Designing a nanobody against a Geminicoccus phasin

The target is a phasin family protein from Geminicoccus.

Target sequence: MATNLFQPPKFDTDLFVAAQKRNVDAFTGASQIFADGLRALAQRQVEITQASMKQFMTDSQAFLTSKPTEVKPADMAGKVKSAYEAAVANAQELGNIVVKAQSDAMNVLNNAAVANFDDMKKVTVAS

Starting nanobody, numbered sequentially like the target: QVQLAESGGGLVQPGGSLRLSCSASGGTDGISYMGWYRQAPGKQRELVASIYLTSSGTTNYADSVKGRFTISRDNVEKRVYLEMNNLKPEDTAVYYCNAFKKRNDYWGQGTQVTVSS

Folding the sequences together gives this model.
């Protein structure tokens, strides 16, 4: 008889559950990757701050023990330029840490998305 | 240009061990990150392990390799190692070394790791 003509395709519960597990695992993994990147960022910021404070104290002590006639404007300009260049390089390094952590996290999410699309193609082709 | 040279791949039986090495050369200033990715046939490339080249050396591992793989670095050179223990057939892939510098990824040529009985 014609009753089978109207039977809808069966919902694949196992495939759906596997896809949801993949999504949860991907989100968890991506979050951990990003959190680890933020940990590295925080550690690097502390290292930079400690080194900068040490350099500042060293420079301040040298200035305070110098005679006024021994302090040259060109030497002071050189120290200011070096401090600026270090600050720019440090900011770039911190930025690179964040960018890479975000990129790695997105790689995990993108791989899960591609796998979901591939599973959708399998269901479509099989039906 | 940053250049990465990998070594240490090969054929090993399940439960075996391999140690991968990667060295970076050619403008290594500013490399803040090195890591290992792998790609099995027909699959997307996935992160295996990474290390940030800060003094603390913050590491990250894919869940599938935690407790079995260890990433480490040379203290003074841009060189990283991936120690792979208790290898399984699903670890079979081409392993790529990765370095990150100034918003750019650099990749090695890849080394084949095959785990088969």
């Amino acid at each position: 008889m014609a009753t089978n003509l109207f039977q809808p395709p069966k919902f694949d519960t196992d495939l759906f559950v596997a896809a949801q597990k993949r999504n949860v695992d991907a989100f968890t993994g991506a979050s951990q990757i990003f959190a680890d990147g933020l940990r590295a960022l925080a550690q690097r910021q502390v290292e930079i701050t400690q080194a900068s404070m040490k350099q500042f104290m060293t420079d301040s002590q040298a200035f305070l023990t110098s005679k006024p006639t021994e302090v040259k404007p060109a030497d002071m300009a050189g120290k200011v330029k070096s401090a600026y260049e270090a600050a720019v390089a440090n900011a770039q390094e911190l930025g690179n840490i964040v960018v890479k952590a975000q990129s790695d996290a997105m790689n995990v999410l993108n791989n899960a998305a591609v796998a979901n699309f591939d599973d959708m193609k399998k269901v479509t082709v099989a039906s | 240009q940053v250049q990465l040279a990998e070594s240490g791949g090969g054929l090993v039986q399940p439960g075996g061990s391999l140690r991968l090495s990667c060295s970076a050369s050619g403008g290594t200033d500013g490399i803040s990150y090195m890591g290992w990715y792998r790609q099995a046939p027909g699959k997307q490339r996935e992160l295996v392990a990474s290390i940030y080249l800060t003094s603390s050396g913050t590491t990250n591992y894919a869940d599938s390799v935690k407790g079995r793989f260890t990433i480490s670095r040379d203290n003074v050179e841009k060189r990283v190692y991936l120690e792979m223990n208790n290898l399984k057939p699903e670890d079979t892939a081409v392993y790529y070394c990765n370095a990150f510098k100034k918003r750019n990824d650099y990749w090695g040529q890849g080394t084949q790791v095959t785990v088969s009985s």

All structures here are computed, and every outcome reflects how a prediction model rates a variant's interface, with nothing measured.

Round 1. What happens with Tyr52Leu, in the binder's CDR2 loop?

Result: The variant ranks far worse than the starting design. The binder's Tyr52 lies against the target's Gly37, Ala40 and Ile97, bridging two helical stretches. Glycine and alanine leave a shallow surface that a flat ring can cover, and leucine probably covers it less well. This is an inference, since the variant cannot be placed reliably on the target.

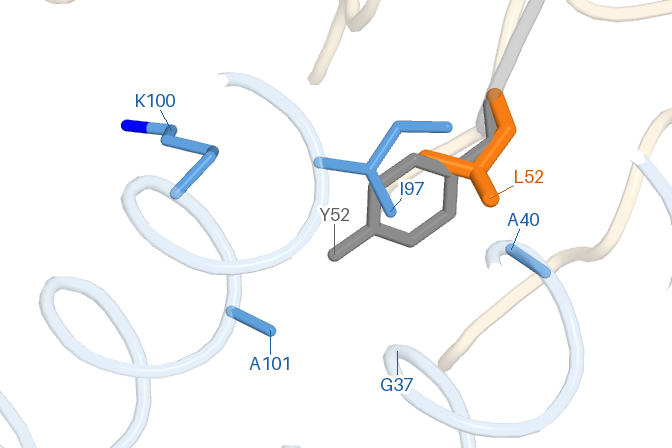
Tyr52Leu overlaid on the earlier pose near target Gly37, Ala40 and Ile97, with the old side chain gray, the new one orange and target residues blue. These views use one predicted model apiece and draw its polar contacts as dashes; the text follows the consensus of the predictions, so the two can differ.

Round 2. How does Tyr52Phe fare at the same position?

Result: It is far inferior by the score, and its binding pose is uncertain. Phenylalanine keeps the ring and drops only the hydroxyl, so a ring alone seems insufficient. No hydrogen bond to the target is seen for that hydroxyl, and the contacts leave its importance unexplained.

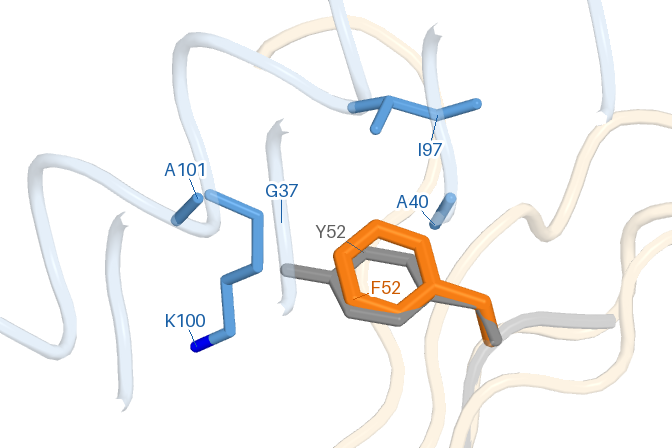
Tyr52Phe overlaid on the earlier pose near target Gly37, Ala40 and Ile97.

Round 3. What does Asp105Leu do in the binder's CDR3 loop?

Result: The design ranks much worse. Asp105 forms a salt bridge with the target's Lys100, which uncharged leucine cannot do. No dependable pose emerges, but leaving the lysine without its negative partner is a likely cause.

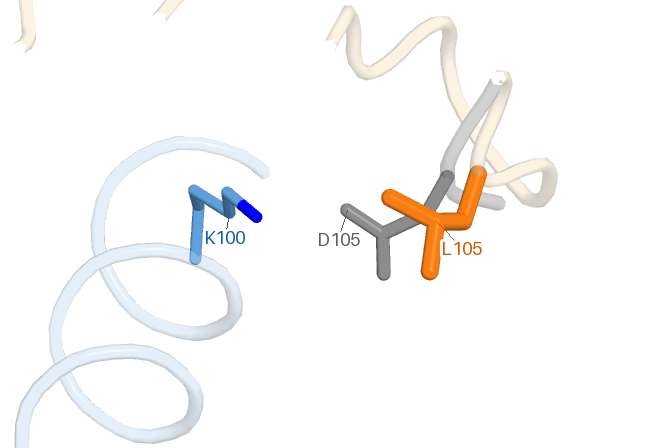
Asp105Leu overlaid on the earlier pose beside target Lys100.

Round 4. Also in CDR3, what follows from Phe100Trp?

Result: This replacement is inferior by a wide margin. The binder's Phe100 rests on the target's Asn96, Val99 and Lys100, where the valine and the carbon stem of the lysine offer nonpolar surface. Tryptophan's double ring may be too large for that spot, though the variant's placement is too doubtful to show it.

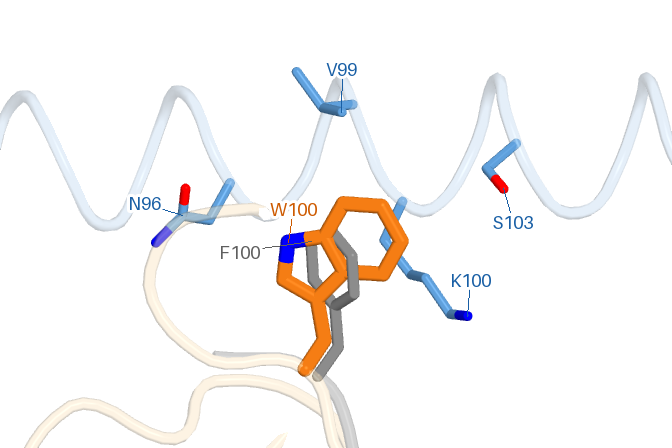
Phe100Trp with target Asn96, Val99, Lys100 and Ser103.

Round 5. What is the effect of Lys102Tyr, further along CDR3?

Result: It ranks far worse, with no trustworthy pose. The binder's Lys102 only grazes the target's Asn96, so lost contacts hardly account for the drop. A stiff ring may crowd the helix or disturb the loop.

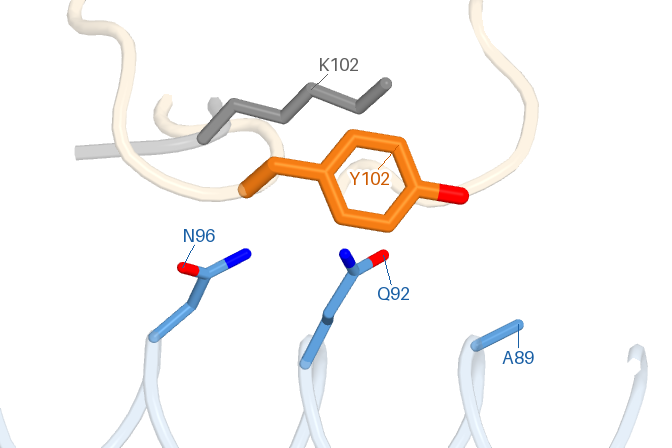
Lys102Tyr with target Ala89, Gln92 and Asn96.

Round 6. Back in CDR2, how does Thr58Leu compare?

Result: The variant is inferior by the score. The binder's Thr58 sits against the target's Ala40, a seemingly suitable neighbor for leucine, yet the pose becomes uncertain. Threonine branches at its first side-chain carbon, the beta carbon, while leucine branches further out, so shape may be the problem.

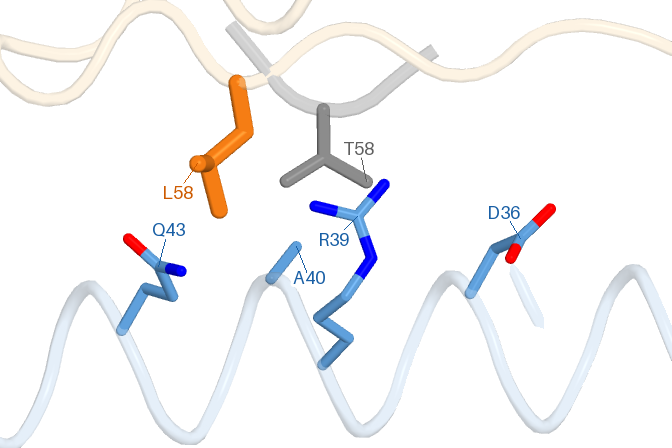
Thr58Leu with target Asp36, Arg39, Ala40 and Gln43.

Round 7. Where does Lys102His leave the design?

Result: It ranks much worse, and its position on the target is unresolved. Histidine is smaller than tyrosine but still puts a ring where lysine lightly brushes the target's Asn96. The two outcomes suggest that rings suit this part of CDR3 poorly.

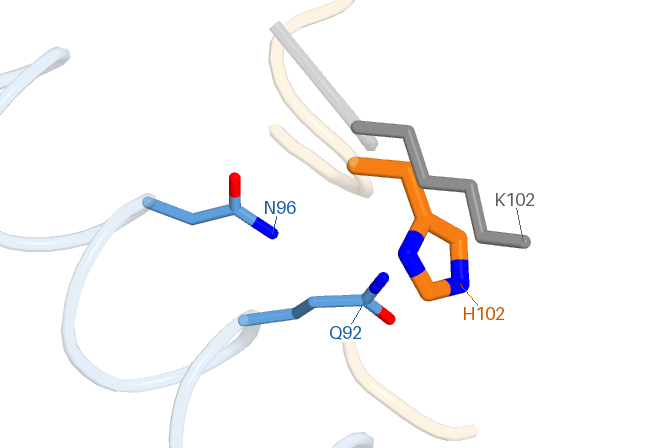
Lys102His with target Gln92 and Asn96.

Round 8. What comes of Thr54Gly in CDR2?

Result: The score marks it as far inferior. The binder's Thr54 leans on the target's Arg44. Glycine removes the side chain and makes the backbone more flexible. Either could matter, and without a reliable pose the two cannot be separated.

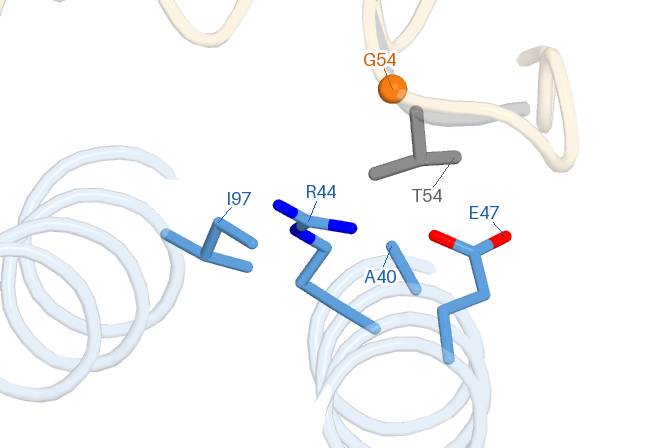
Thr54Gly overlaid on the earlier pose near target Ala40, Arg44, Glu47 and Ile97.

Round 9. How does the design respond to Asn98Leu, at the base of CDR3?

Result: It ranks far worse and has no settled pose. The binder's Asn98 hydrogen-bonds to the target's Lys100, the same residue that pairs with Asp105. Leucine is similar in size but has no oxygen to accept that bond, which points to a need for polarity here.

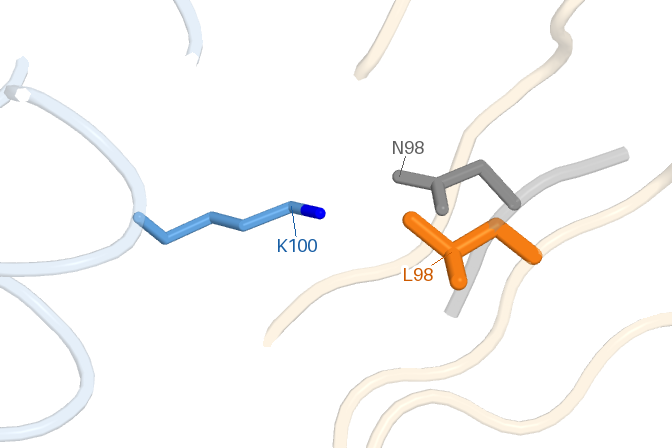
Asn98Leu with target Lys100.

Round 10. What does Ser56Thr bring to CDR2?

Result: It ranks about level with the best design so far and is not kept. The binder's Ser56 touches the target's Gln43, and threonine retains that contact while adding a hydrogen bond. The neighboring Ser55 also gains packing against the target's Glu47. Extra contacts need not improve a ranking, perhaps because exposed polar groups can bond to water just as well.

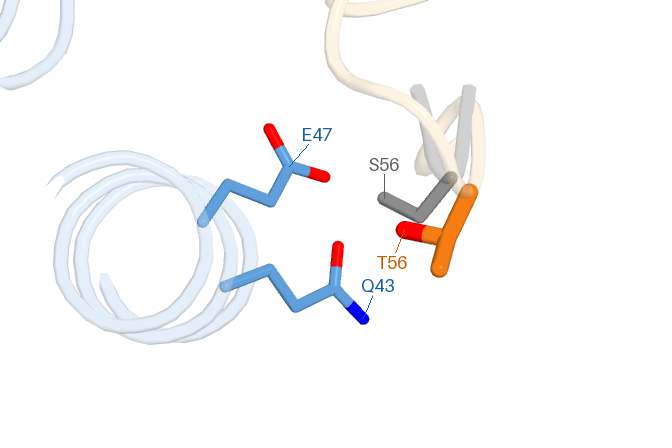
Ser56Thr with target Gln43 and Glu47.

Round 11. What about Thr58Met?

Result: The variant is greatly inferior by the score, and its docking is unreliable. Methionine puts a long, unbranched chain where threonine meets the target's Ala40. Like leucine it lacks a beta branch, and nonpolar bulk alone does not appear to be enough.

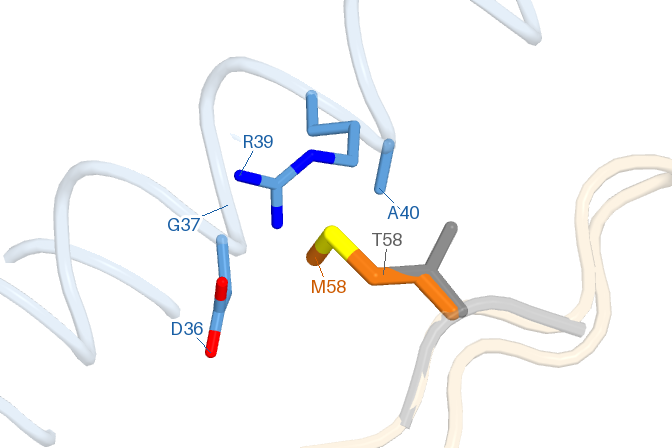
Thr58Met overlaid on the earlier pose near target Asp36, Gly37, Arg39 and Ala40.

Round 12. How does Asn98Tyr turn out?

Result: It too ranks far worse, without a credible pose. Tyrosine can form hydrogen bonds, but its hydroxyl reaches much further than asparagine's amide. Taken with the leucine variant, this suggests that the target's Lys100 needs a partner here that is both polar and short.

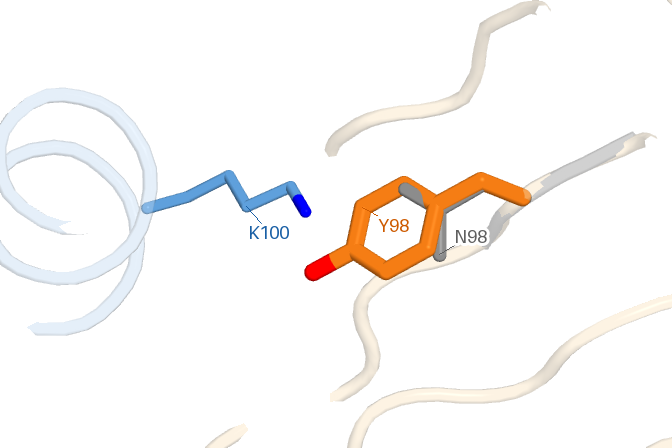
Asn98Tyr overlaid on the earlier pose beside target Lys100.

Round 13. What changes with Thr59Asn, at the end of CDR2?

Result: The design ranks worse. The binder's Thr59 makes only glancing contact with the target's Asp36, and asparagine makes equally faint contact with Arg39. Next door, the binder's Asn60 loses its packing on the target's Ile33, so the cost may be indirect.

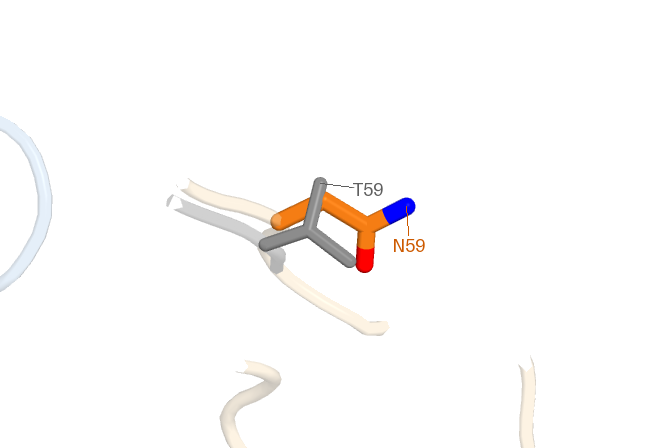
Close-up of Thr59Asn, with no target residue near enough to be drawn.

Round 14. In CDR3, what does Lys102Asn do?

Result: It is superior by the score and becomes the best design so far. Where lysine scarcely reaches the target's Asn96, the binder's Asn102 makes a backbone hydrogen bond with it. Asparagine is compact and comfortable in tight turns, so it may let the loop settle against the helix in a way that lysine and the two rings do not.

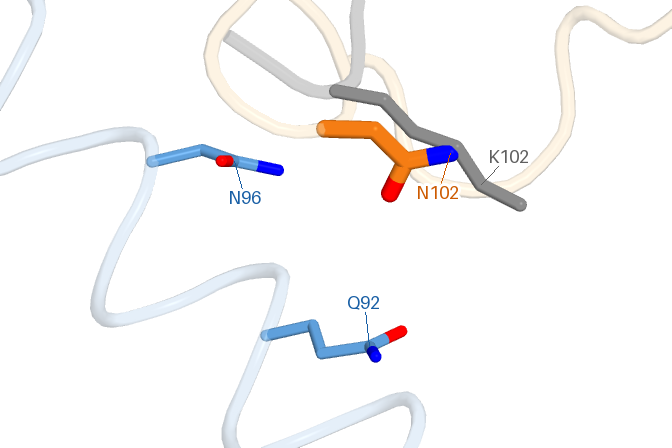
Lys102Asn with target Gln92 and Asn96.

Round 15. With Asn102 in place, how does Phe100Leu perform?

Result: It ranks far worse than the best design so far. Leucine still meets the target's Asn96 and Lys100 but loses phenylalanine's contact with Val99. Distant contacts go too: the binder's Gln44 leaves the target's Val114, its Arg45 loses a backbone hydrogen bond to Asn111, and its Thr58 loses a hydrogen bond to Gln43. With both a larger and a smaller residue faring badly, phenylalanine's size seems to help seat the whole nanobody.

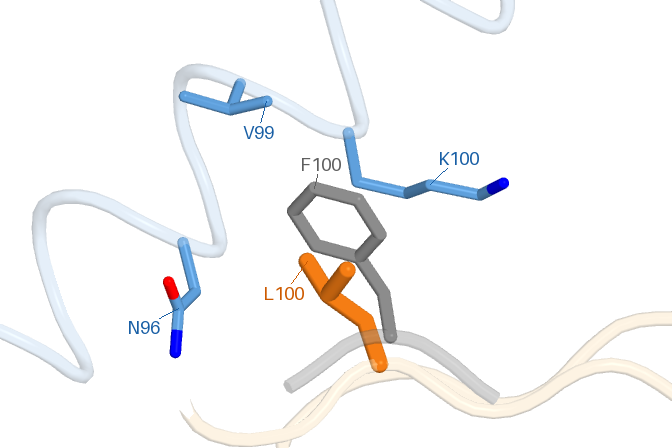
Phe100Leu with target Asn96, Val99 and Lys100.

Round 16. What is the outcome of Thr54Ser in CDR2?

Result: It is far inferior by the score, with an uncertain pose. In the best design so far, the binder's Thr54 hydrogen-bonds to the target's Gln43 as well as resting on Arg44. Serine keeps the hydroxyl but, like glycine, lacks the methyl branch, which may supply packing or steady the loop.

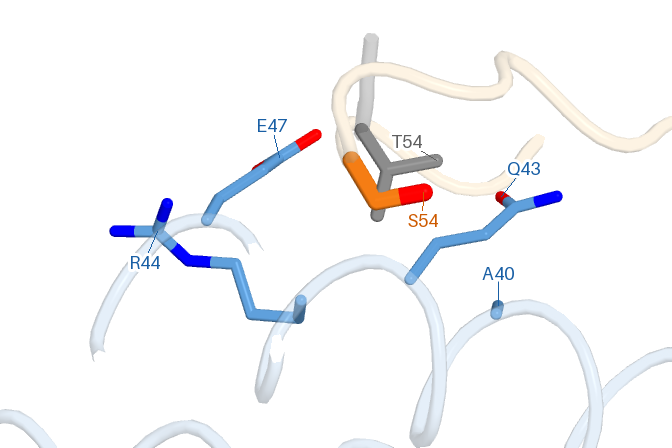
Thr54Ser overlaid on the earlier pose near target Ala40, Gln43, Arg44 and Glu47.

Round 17. What happens with Ser50Glu, at the start of CDR2?

Result: The variant ranks much worse and cannot be placed with confidence. The binder's Ser50 lies just within reach of the target's Asp104. Glutamate brings bulk and a negative charge toward that aspartate, so crowding and repulsion are both plausible.

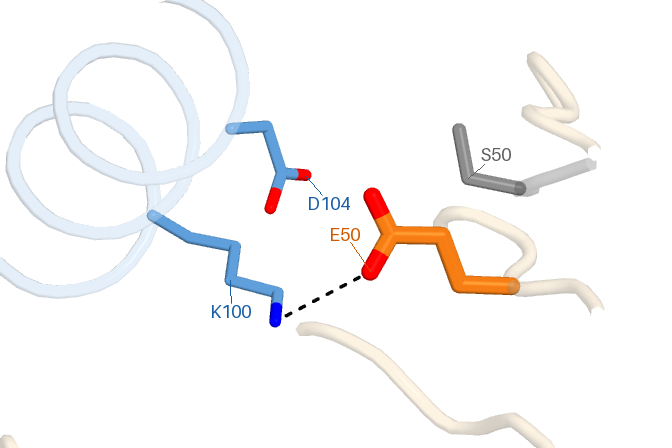
Ser50Glu with target Lys100 and Asp104.

Round 18. How does Thr58Ile compare with the best design so far?

Result: It ranks better and is kept. In the Asn102 design, the binder's Thr58 touches the target's Asp36 and hydrogen-bonds to Gln43. Isoleucine gives up that bond but packs against Asp36, Arg39 and Ala40. Unlike leucine and methionine, it preserves the beta branch while adding nonpolar surface, which may explain the gain. Those two were tried before Asn102 was present, however, so the comparison is imperfect.

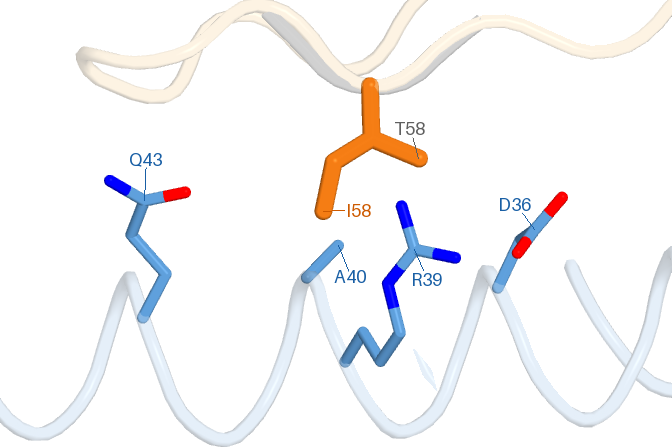
Thr58Ile with target Asp36, Arg39, Ala40 and Gln43.

The best design overall carries Thr58Ile + Lys102Asn. It ranks far better than the start, and its interface is predicted with confidence.

Final sequence: QVQLAESGGGLVQPGGSLRLSCSASGGTDGISYMGWYRQAPGKQRELVASIYLTSSGITNYADSVKGRFTISRDNVEKRVYLEMNNLKPEDTAVYYCNAFKNRNDYWGQGTQVTVSS

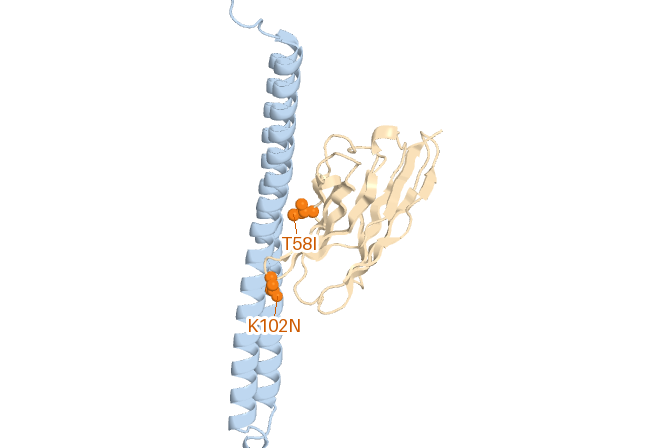
The final complex, with the target pale blue, the binder pale orange and the side chains that differ from the start as orange spheres.

What does this target want from a binder? The predictions favor covering two helical stretches at once. On the one running from the target's Ile33 to Glu47, they favor the binder's Tyr52 across Gly37 and Ala40, reaching over to Ile97. They also favor threonine at binder position 54 against Arg44, and beta-branched isoleucine at 58 against Asp36, Arg39 and Ala40. The binder's Ser55 hydrogen-bonds to Glu47, and either serine or threonine serves at 56 beside Gln43.

On the other stretch, the target's Lys100 is the hub, met by the binder's short polar Asn98, negative Asp105 and aromatic Phe100. A compact asparagine at binder position 102 is favored beside the target's Asn96. The binder's Tyr33 and Tyr37 hydrogen-bond to the target's Asp104, and its Arg45 and Leu47 make backbone bonds with Asn107, though none of these four was varied.

In the binder, the predictions argue against rings at 102, leucine or methionine at 58, asparagine at 59, glutamate at 50 and nonpolar substitutes for the polar partners of the target's Lys100. They also caution against trimming Tyr52 or Thr54, or resizing Phe100, where even close chemical relatives rank far worse.